# Mutating a nanobody against nucleoside diphosphate kinase

The target is nucleoside diphosphate kinase from Desulforapulum autotrophicum.

Target sequence: MERTLSIIKPDGVKKNLIGEVVKRFQDQGIHIAALKMMQLTQKQAQGFYAVHRERPFFNSLTEFMTSGPIVVMVLEGDDVIAKNRKLMGATNFKEAEEGTIRRDFATDIEKNVVHGSDAPETAAFEIGYFFNDMEIVG

Starting nanobody, numbered sequentially along the chain: QVQLVESGGGLVQAGGSLRLSCVVSGSIEDGYYIGWYRQAPGKQRELVAAISLGGTTYYVDSVKGRFTISKDNAKKTVYLQMNSLKPEDTADYFCNLIKYDSRTADVWGQGTQVTVSS

All structures and binding outcomes here are computed predictions, not laboratory measurements.

## Gly31 to Ala and Arg103 to Pro

The first variant changes Gly31 to Ala in CDR1 and Arg103 to Pro in CDR3, and is computed to be unfavorable. Arg103 forms a salt bridge with the target's Glu126 and hydrogen bonds with its Phe48 and Asp118. Proline still rests against Phe48, Phe125 and Glu126, but with neither a charge nor a backbone NH, it keeps none of those bonds. Ala31 finds no stable partner. Either mutation could be responsible, and the starting design remains the current lead.

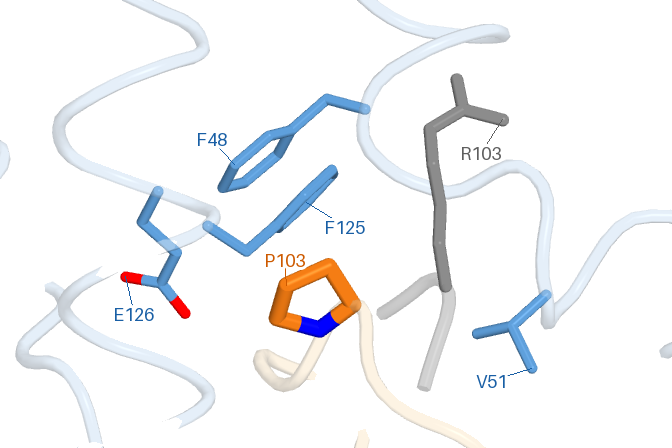
Arg103 to Pro near the target's Phe48, Phe125 and Glu126, with the old side chain gray, the new one orange and target residues blue. In every panel, a dashed line is a polar contact in that particular model; only those that persist from model to model count as bonds in the text.

## Ser102 to Glu and Arg103 to Ala

Changing Ser102 to Glu and Arg103 to Ala in CDR3 is predicted to make little difference. Glu102 trades serine's hydrogen bonds to the target's His52 and Asp118 for a salt bridge with Arg85, though it sits near the like charge of Asp118. Ala103 loses the Glu126 salt bridge but keeps the backbone bond to Asp118 and touches the target's Val51. Gains and losses may cancel, and neither mutation is kept.

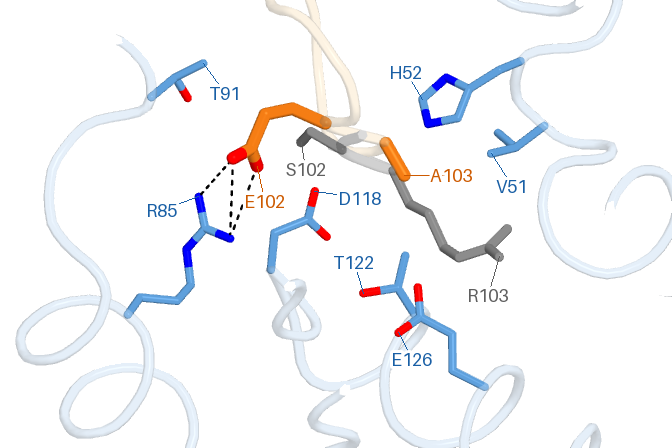
Ser102 to Glu and Arg103 to Ala, with the target's Val51, Arg85, Asp118 and Glu126.

## Tyr32 to Asn and Asp101 to Met

Tyr32 to Asn in CDR1, paired with Asp101 to Met in CDR3, is expected to hurt badly. In the current lead, Tyr32 lies against the target's Phe57, Ile109 and Glu110, while Asp101 pairs with its Lys9 and hydrogen bonds to Tyr49 and His115. Asparagine lacks the broad ring and methionine the charge, so two anchors probably go at once. The discarded variant cannot be placed reliably on the target, leaving its contacts unknown.

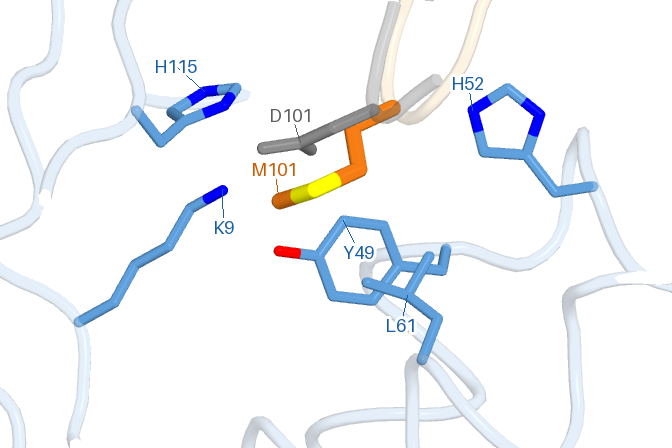
Asp101 to Met, with the target's Lys9, Tyr49 and His115.

## Ile98 to Pro and Thr104 to Ser

Two CDR3 mutations, Ile98 to Pro and Thr104 to Ser, are together predicted to be very harmful. Ile98 normally nestles against the target's Arg55, Pro56 and Phe57, and Thr104 holds Asp118 through packing and a backbone hydrogen bond. Proline might distort the base of the loop, but no dependable binding arrangement emerges to support that idea. Both are dropped.

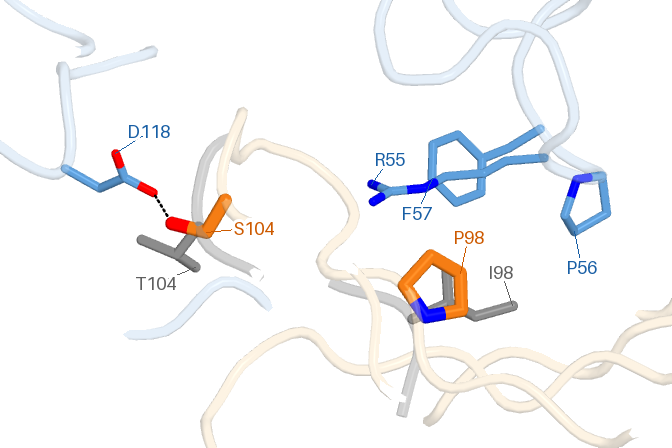
Ile98 to Pro and Thr104 to Ser, with the target's Arg55, Pro56, Phe57 and Asp118.

## Glu29 to Lys

On its own, Glu29 to Lys in CDR1 is computed to be favorable. Both residues lie against the target's Glu95 and share a backbone hydrogen bond with its Asn92, and lysine also reaches Ala90. No new salt bridge appears, but replacing a negative charge beside Glu95 with a positive one plausibly relieves repulsion. This variant becomes the current lead.

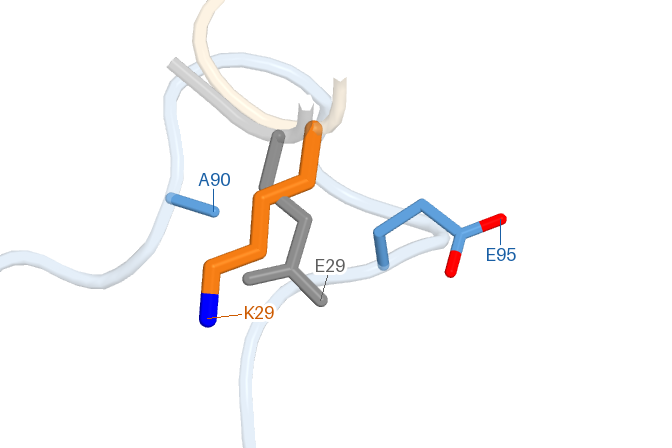
Glu29 to Lys beside the target's Ala90 and Glu95.

## Lys29 to Asp

At the same position, Lys29 to Asp is expected to hurt considerably. Aspartate only grazes the target's Ala90, Thr91 and Asn92, giving up the Asn92 backbone bond and the packing on Glu95. The binder's neighboring Asp30 also loses its bond to Thr91. A short acidic side chain seems poorly suited to a site beside a glutamate, so Lys29 stays.

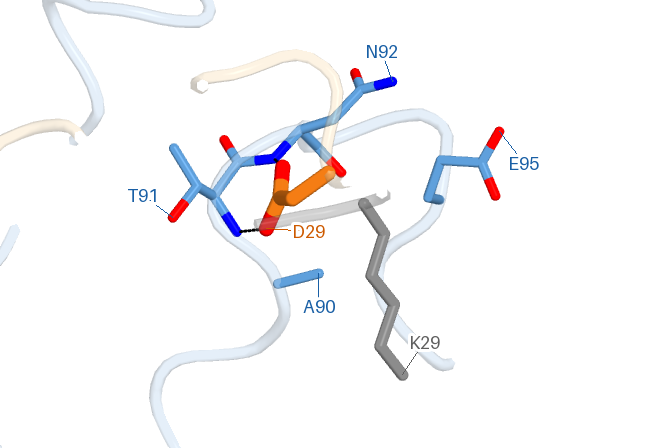
Lys29 to Asp, with the target's Ala90, Thr91, Asn92 and Glu95.

## Asp30 to Ser

One step along CDR1, Asp30 to Ser is computed to be strongly unfavorable. Aspartate sits against the target's Ala90 and hydrogen bonds to the backbone of Thr91, whereas serine merely brushes Thr91 and Asn92. The smaller side chain probably cannot reach far enough to secure this loop. Asp30 is retained.

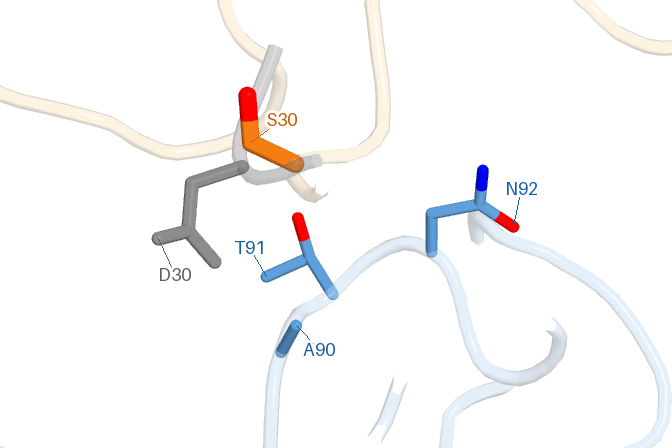
Asp30 to Ser near the target's Ala90, Thr91 and Asn92.

## Asp101 to Gln and Arg103 to Tyr

Combining Asp101 to Gln with Arg103 to Tyr is predicted to be highly harmful. Neutral Gln101 keeps the hydrogen bond to the target's Tyr49 and touches Leu61, but lets go of Lys9 and His115. Tyr103 abandons arginine's contacts and hardly meets His52, and the binder's Tyr100 and Ser102 lose hydrogen bonds too. Removing two salt bridges likely loosens the whole CDR3 tip. The current lead stands.

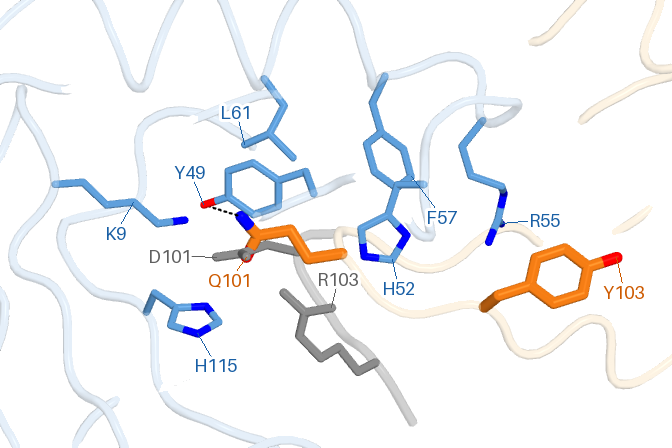
Asp101 to Gln and Arg103 to Tyr, with the target's Lys9, Tyr49, His52 and His115.

## Ser102 to Leu and Arg103 to Pro

The variant carrying Ser102 to Leu and Arg103 to Pro is computed to be very unfavorable. Leucine keeps the backbone bond to the target's His52, but presses a nonpolar group against Asp118 where serine offered a hydrogen bond. Proline again forfeits the Glu126 salt bridge. The nanobody shifts on the target, and its Lys29 loses Asn92 and Glu95, suggesting that CDR3 changes can unseat CDR1. Neither mutation is kept.

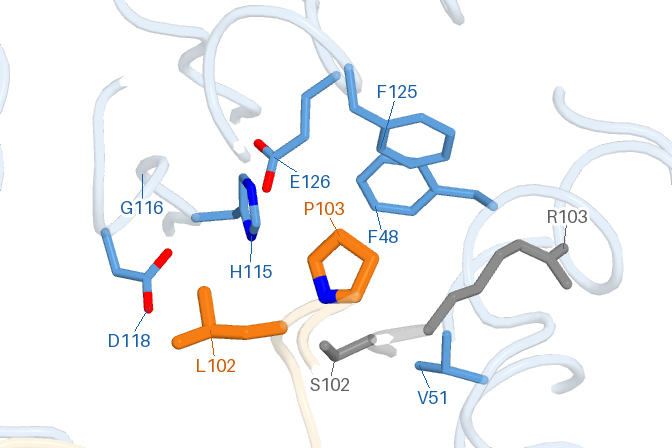
Ser102 to Leu and Arg103 to Pro, with the target's Phe48, Asp118, Phe125 and Glu126.

## Ile98 to Met and Asp101 to Glu

Ile98 to Met together with Asp101 to Glu is expected to hurt. Met98 stays on the target's Arg55 and exchanges Phe57 for Pro56, while Glu101 preserves the bonds to Lys9, Tyr49 and His115. In CDR1, however, the binder's Lys29 loses its bond to Asn92, and Tyr32 slips off Phe57 and Ile109. The longer acid may nudge the nanobody out of place, though this pair cannot separate the two effects. The variant is set aside.

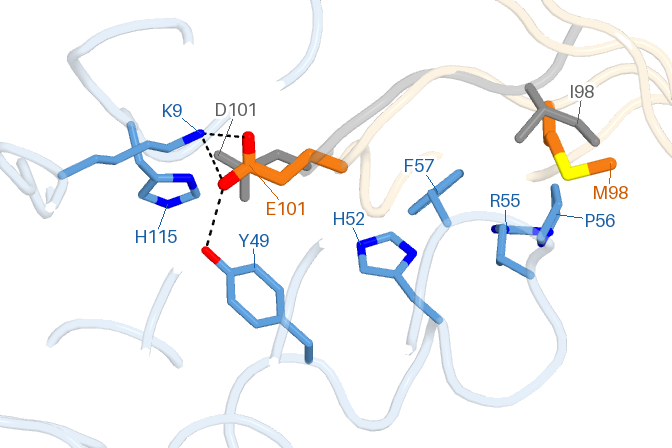
Ile98 to Met and Asp101 to Glu, with the target's Lys9, Arg55, Pro56 and His115.

## Leu53 to Ile and Ser102 to Gln

Leu53 to Ile in CDR2, with Ser102 to Gln in CDR3, is predicted to be helpful. Leu53 has no consistent partner in the current lead, and isoleucine lightly touches the target's Asn92 and Ile109. Gln102 keeps the backbone bond to His52 and hydrogen bonds to Arg85 instead of Asp118. Its neutral amide may reach the arginine without repelling the nearby aspartate. Credit belongs to the pair, and both join the current lead.

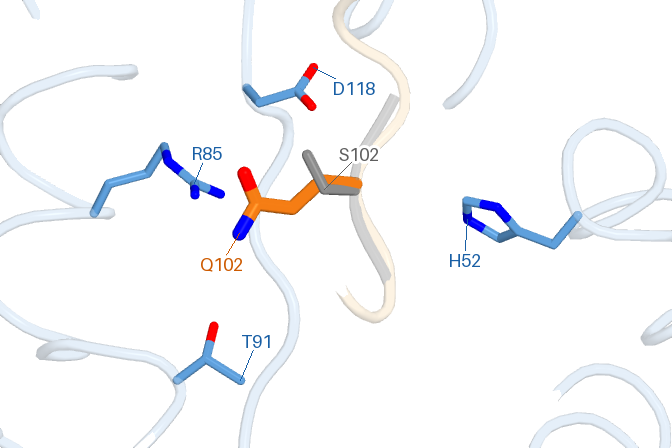
Ser102 to Gln among the target's His52, Arg85, Thr91 and Asp118.

## Tyr32 to Arg and Lys99 to Trp

Changing Tyr32 to Arg in CDR1 and Lys99 to Trp in CDR3 is computed to be severely unfavorable. Tyr32 covers the target's Phe57 and Ile109 and hydrogen bonds to Glu110, while Lys99 only skims Phe57. Losing the ring or crowding in a tryptophan could each be costly, but the modelled complex is too uncertain to tell. Neither goes forward.

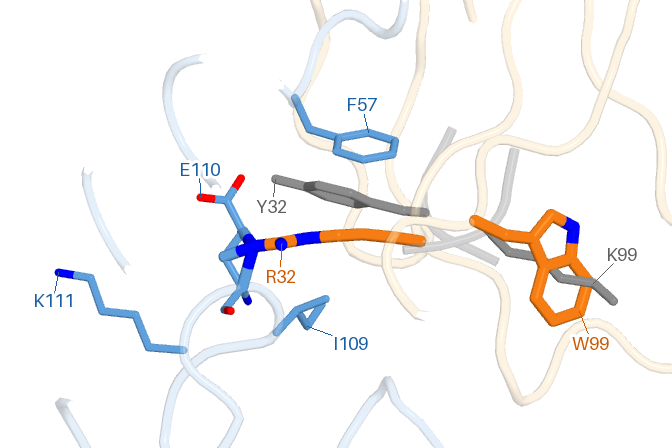
Tyr32 to Arg and Lys99 to Trp, with the target's Phe57, Ile109 and Glu110.

## Lys29 to Glu and Gln102 to Ser

Restoring two starting residues, Lys29 to Glu and Gln102 to Ser, is expected to hurt substantially. Glu29 makes only glancing contact with the target's Ala90, Asn92 and Glu95, and Ser102 returns from Arg85 to Asp118. The binder's Asp101 also loses its bond to Tyr49. Since Ile53 is still present, it apparently cannot sustain the earlier gains alone. Lys29 and Gln102 remain.

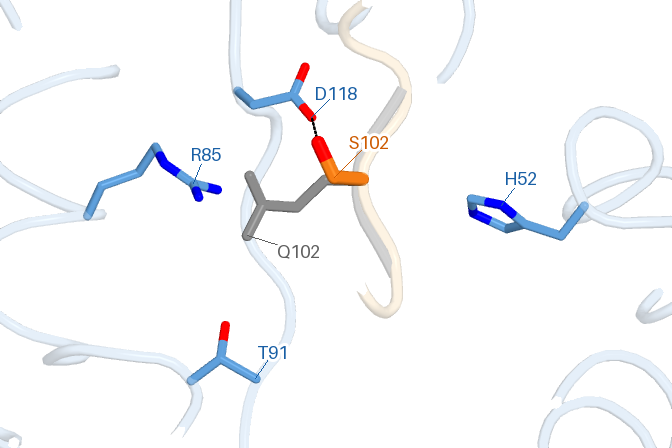
Gln102 to Ser, with the target's His52, Arg85 and Asp118.

## Gly31 to Ala

Tried alone, Gly31 to Ala is predicted to be very harmful. Glycine has no lasting target contact and alanine scarcely touches Thr91, yet the neighbors rearrange. The binder's Lys29 moves its backbone bond from the target's Asn92 to Thr91, and Asp30 leaves Ala90 and Thr91 for a salt bridge with Arg85. Glycine probably permits a CDR1 shape that alanine disfavors, and it stays.

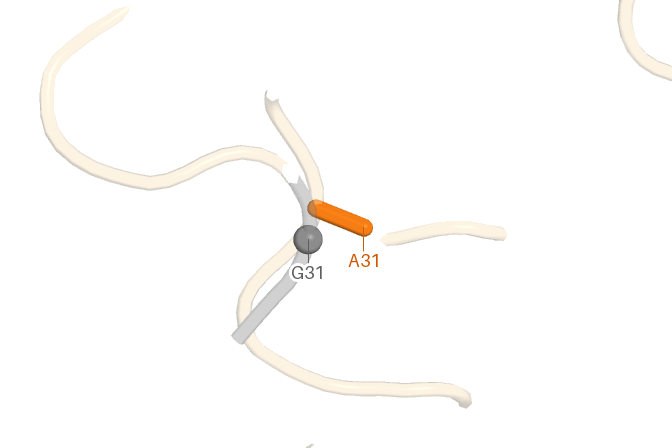
Gly31 to Ala, with no target residue near enough to draw.

## Gly54 to Glu

In CDR2, Gly54 to Glu is predicted to be harmless, with no clear benefit. Glycine has no regular partner, while glutamate leans on the target's Ile109. The binder's Ile53 settles against Asn92, but its Ile98 loses Phe57, perhaps offsetting the gain. The current lead is unchanged.

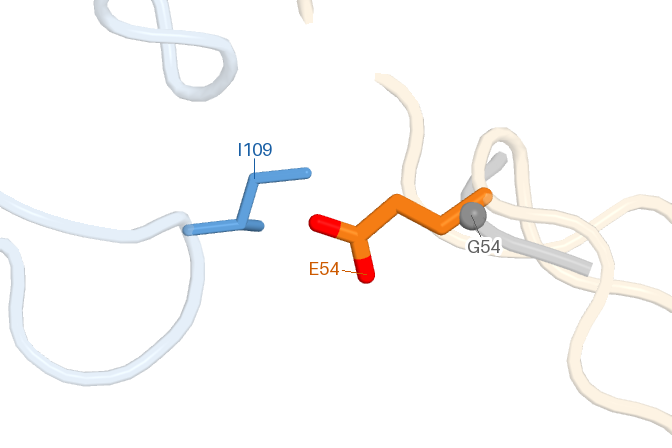
Gly54 to Glu beside the target's Ile109.

## Gly54 to Glu and Ile98 to Met

When Gly54 to Glu comes with Ile98 to Met, the pair is expected to help. The binder's Glu54 again meets the target's Ile109, and Met98 packs against Arg55 and Pro56 rather than Arg55 and Phe57. Asp101 gains a backbone bond to the target's His52. Because Glu54 alone changes little, methionine appears to supply the benefit in this setting, perhaps because its flexible chain fits the loop better. That also points to Glu101 as the likelier problem in the earlier Met98 variant. Both mutations enter the current lead.

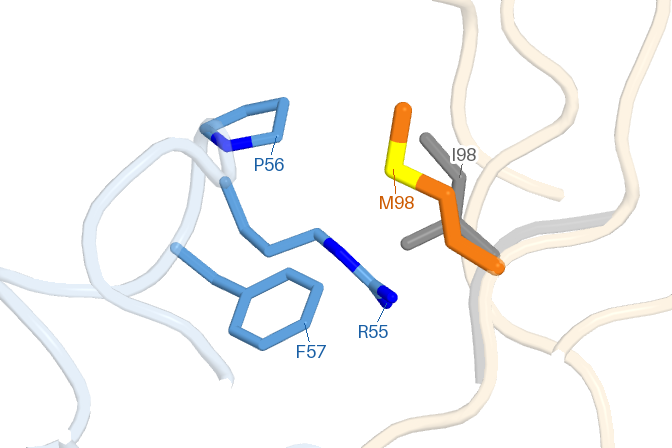
Ile98 to Met beside the target's Arg55, Pro56 and Phe57.

## Lys99 to Gly and Asp101 to Trp

Lys99 to Gly alongside Asp101 to Trp is computed to be strongly unfavorable. Glycine preserves the backbone bond that Lys99 makes to the target's Arg55. Tryptophan leaves Lys9, Tyr49 and His115 to lie against Arg85, Met88, Gly116 and Asp118 and bond to Thr91, while the binder's Lys29 and Asp30 lose contacts. The added bulk seems a poor substitute for a well-paired charge, though a more flexible backbone at 99 may contribute. Both are dropped.

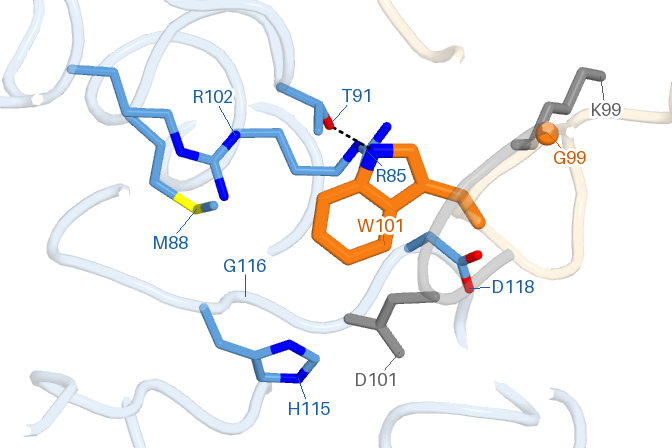
Lys99 to Gly and Asp101 to Trp, with the target's Arg85, Met88, Thr91 and Asp118.

## What this target wants from a binder

The best design carries Glu29 to Lys, Leu53 to Ile, Gly54 to Glu, Ile98 to Met and Ser102 to Gln. It is predicted to bind far better than the start, with a confidently modelled interface.

Final sequence: QVQLVESGGGLVQAGGSLRLSCVVSGSIKDGYYIGWYRQAPGKQRELVAAISIEGTTYYVDSVKGRFTISKDNAKKTVYLQMNSLKPEDTADYFCNLMKYDQRTADVWGQGTQVTVSS

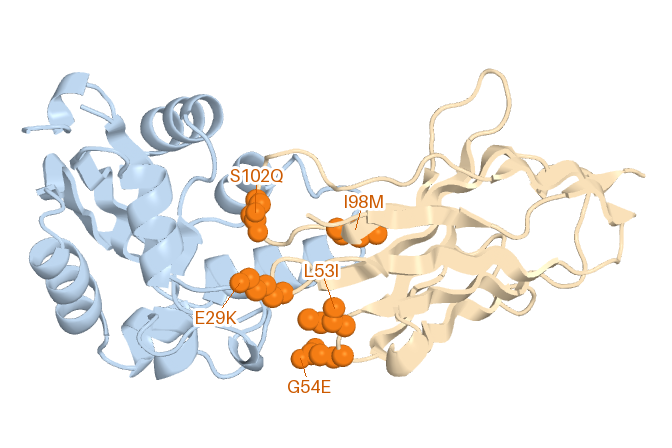
The final complex, with the target pale blue, the binder pale orange and side chains that differ from the start as orange spheres.

In CDR3, the predictions favor a short acid, Asp101, facing the target's Lys9, Tyr49 and His115; every variant replacing it fares worse, though each carries a second mutation. They favor a long, neutral, polar residue at 102 reaching toward Arg85. Arg103 and Asp106 add salt bridges to the target's Glu126 and Arg55, although Arg103 can give way to alanine alongside Glu102, and Asp106 is never varied.

The target's Pro56, Phe57 and Ile109 offer nonpolar surface. The binder covers it with aromatic rings at 32, 33, 58 and 100, flexible Met98, and Ile53 and Glu54 in CDR2.

In CDR1, the clearest predicted preferences are lysine at 29 beside the target's Glu95, aspartate at 30 for the Thr91 backbone, and glycine at 31. The predictions argue against acids at 29, serine at 30 and alanine at 31 and, on evidence from paired mutations only, against losing Tyr32 or placing proline at 98 or 103.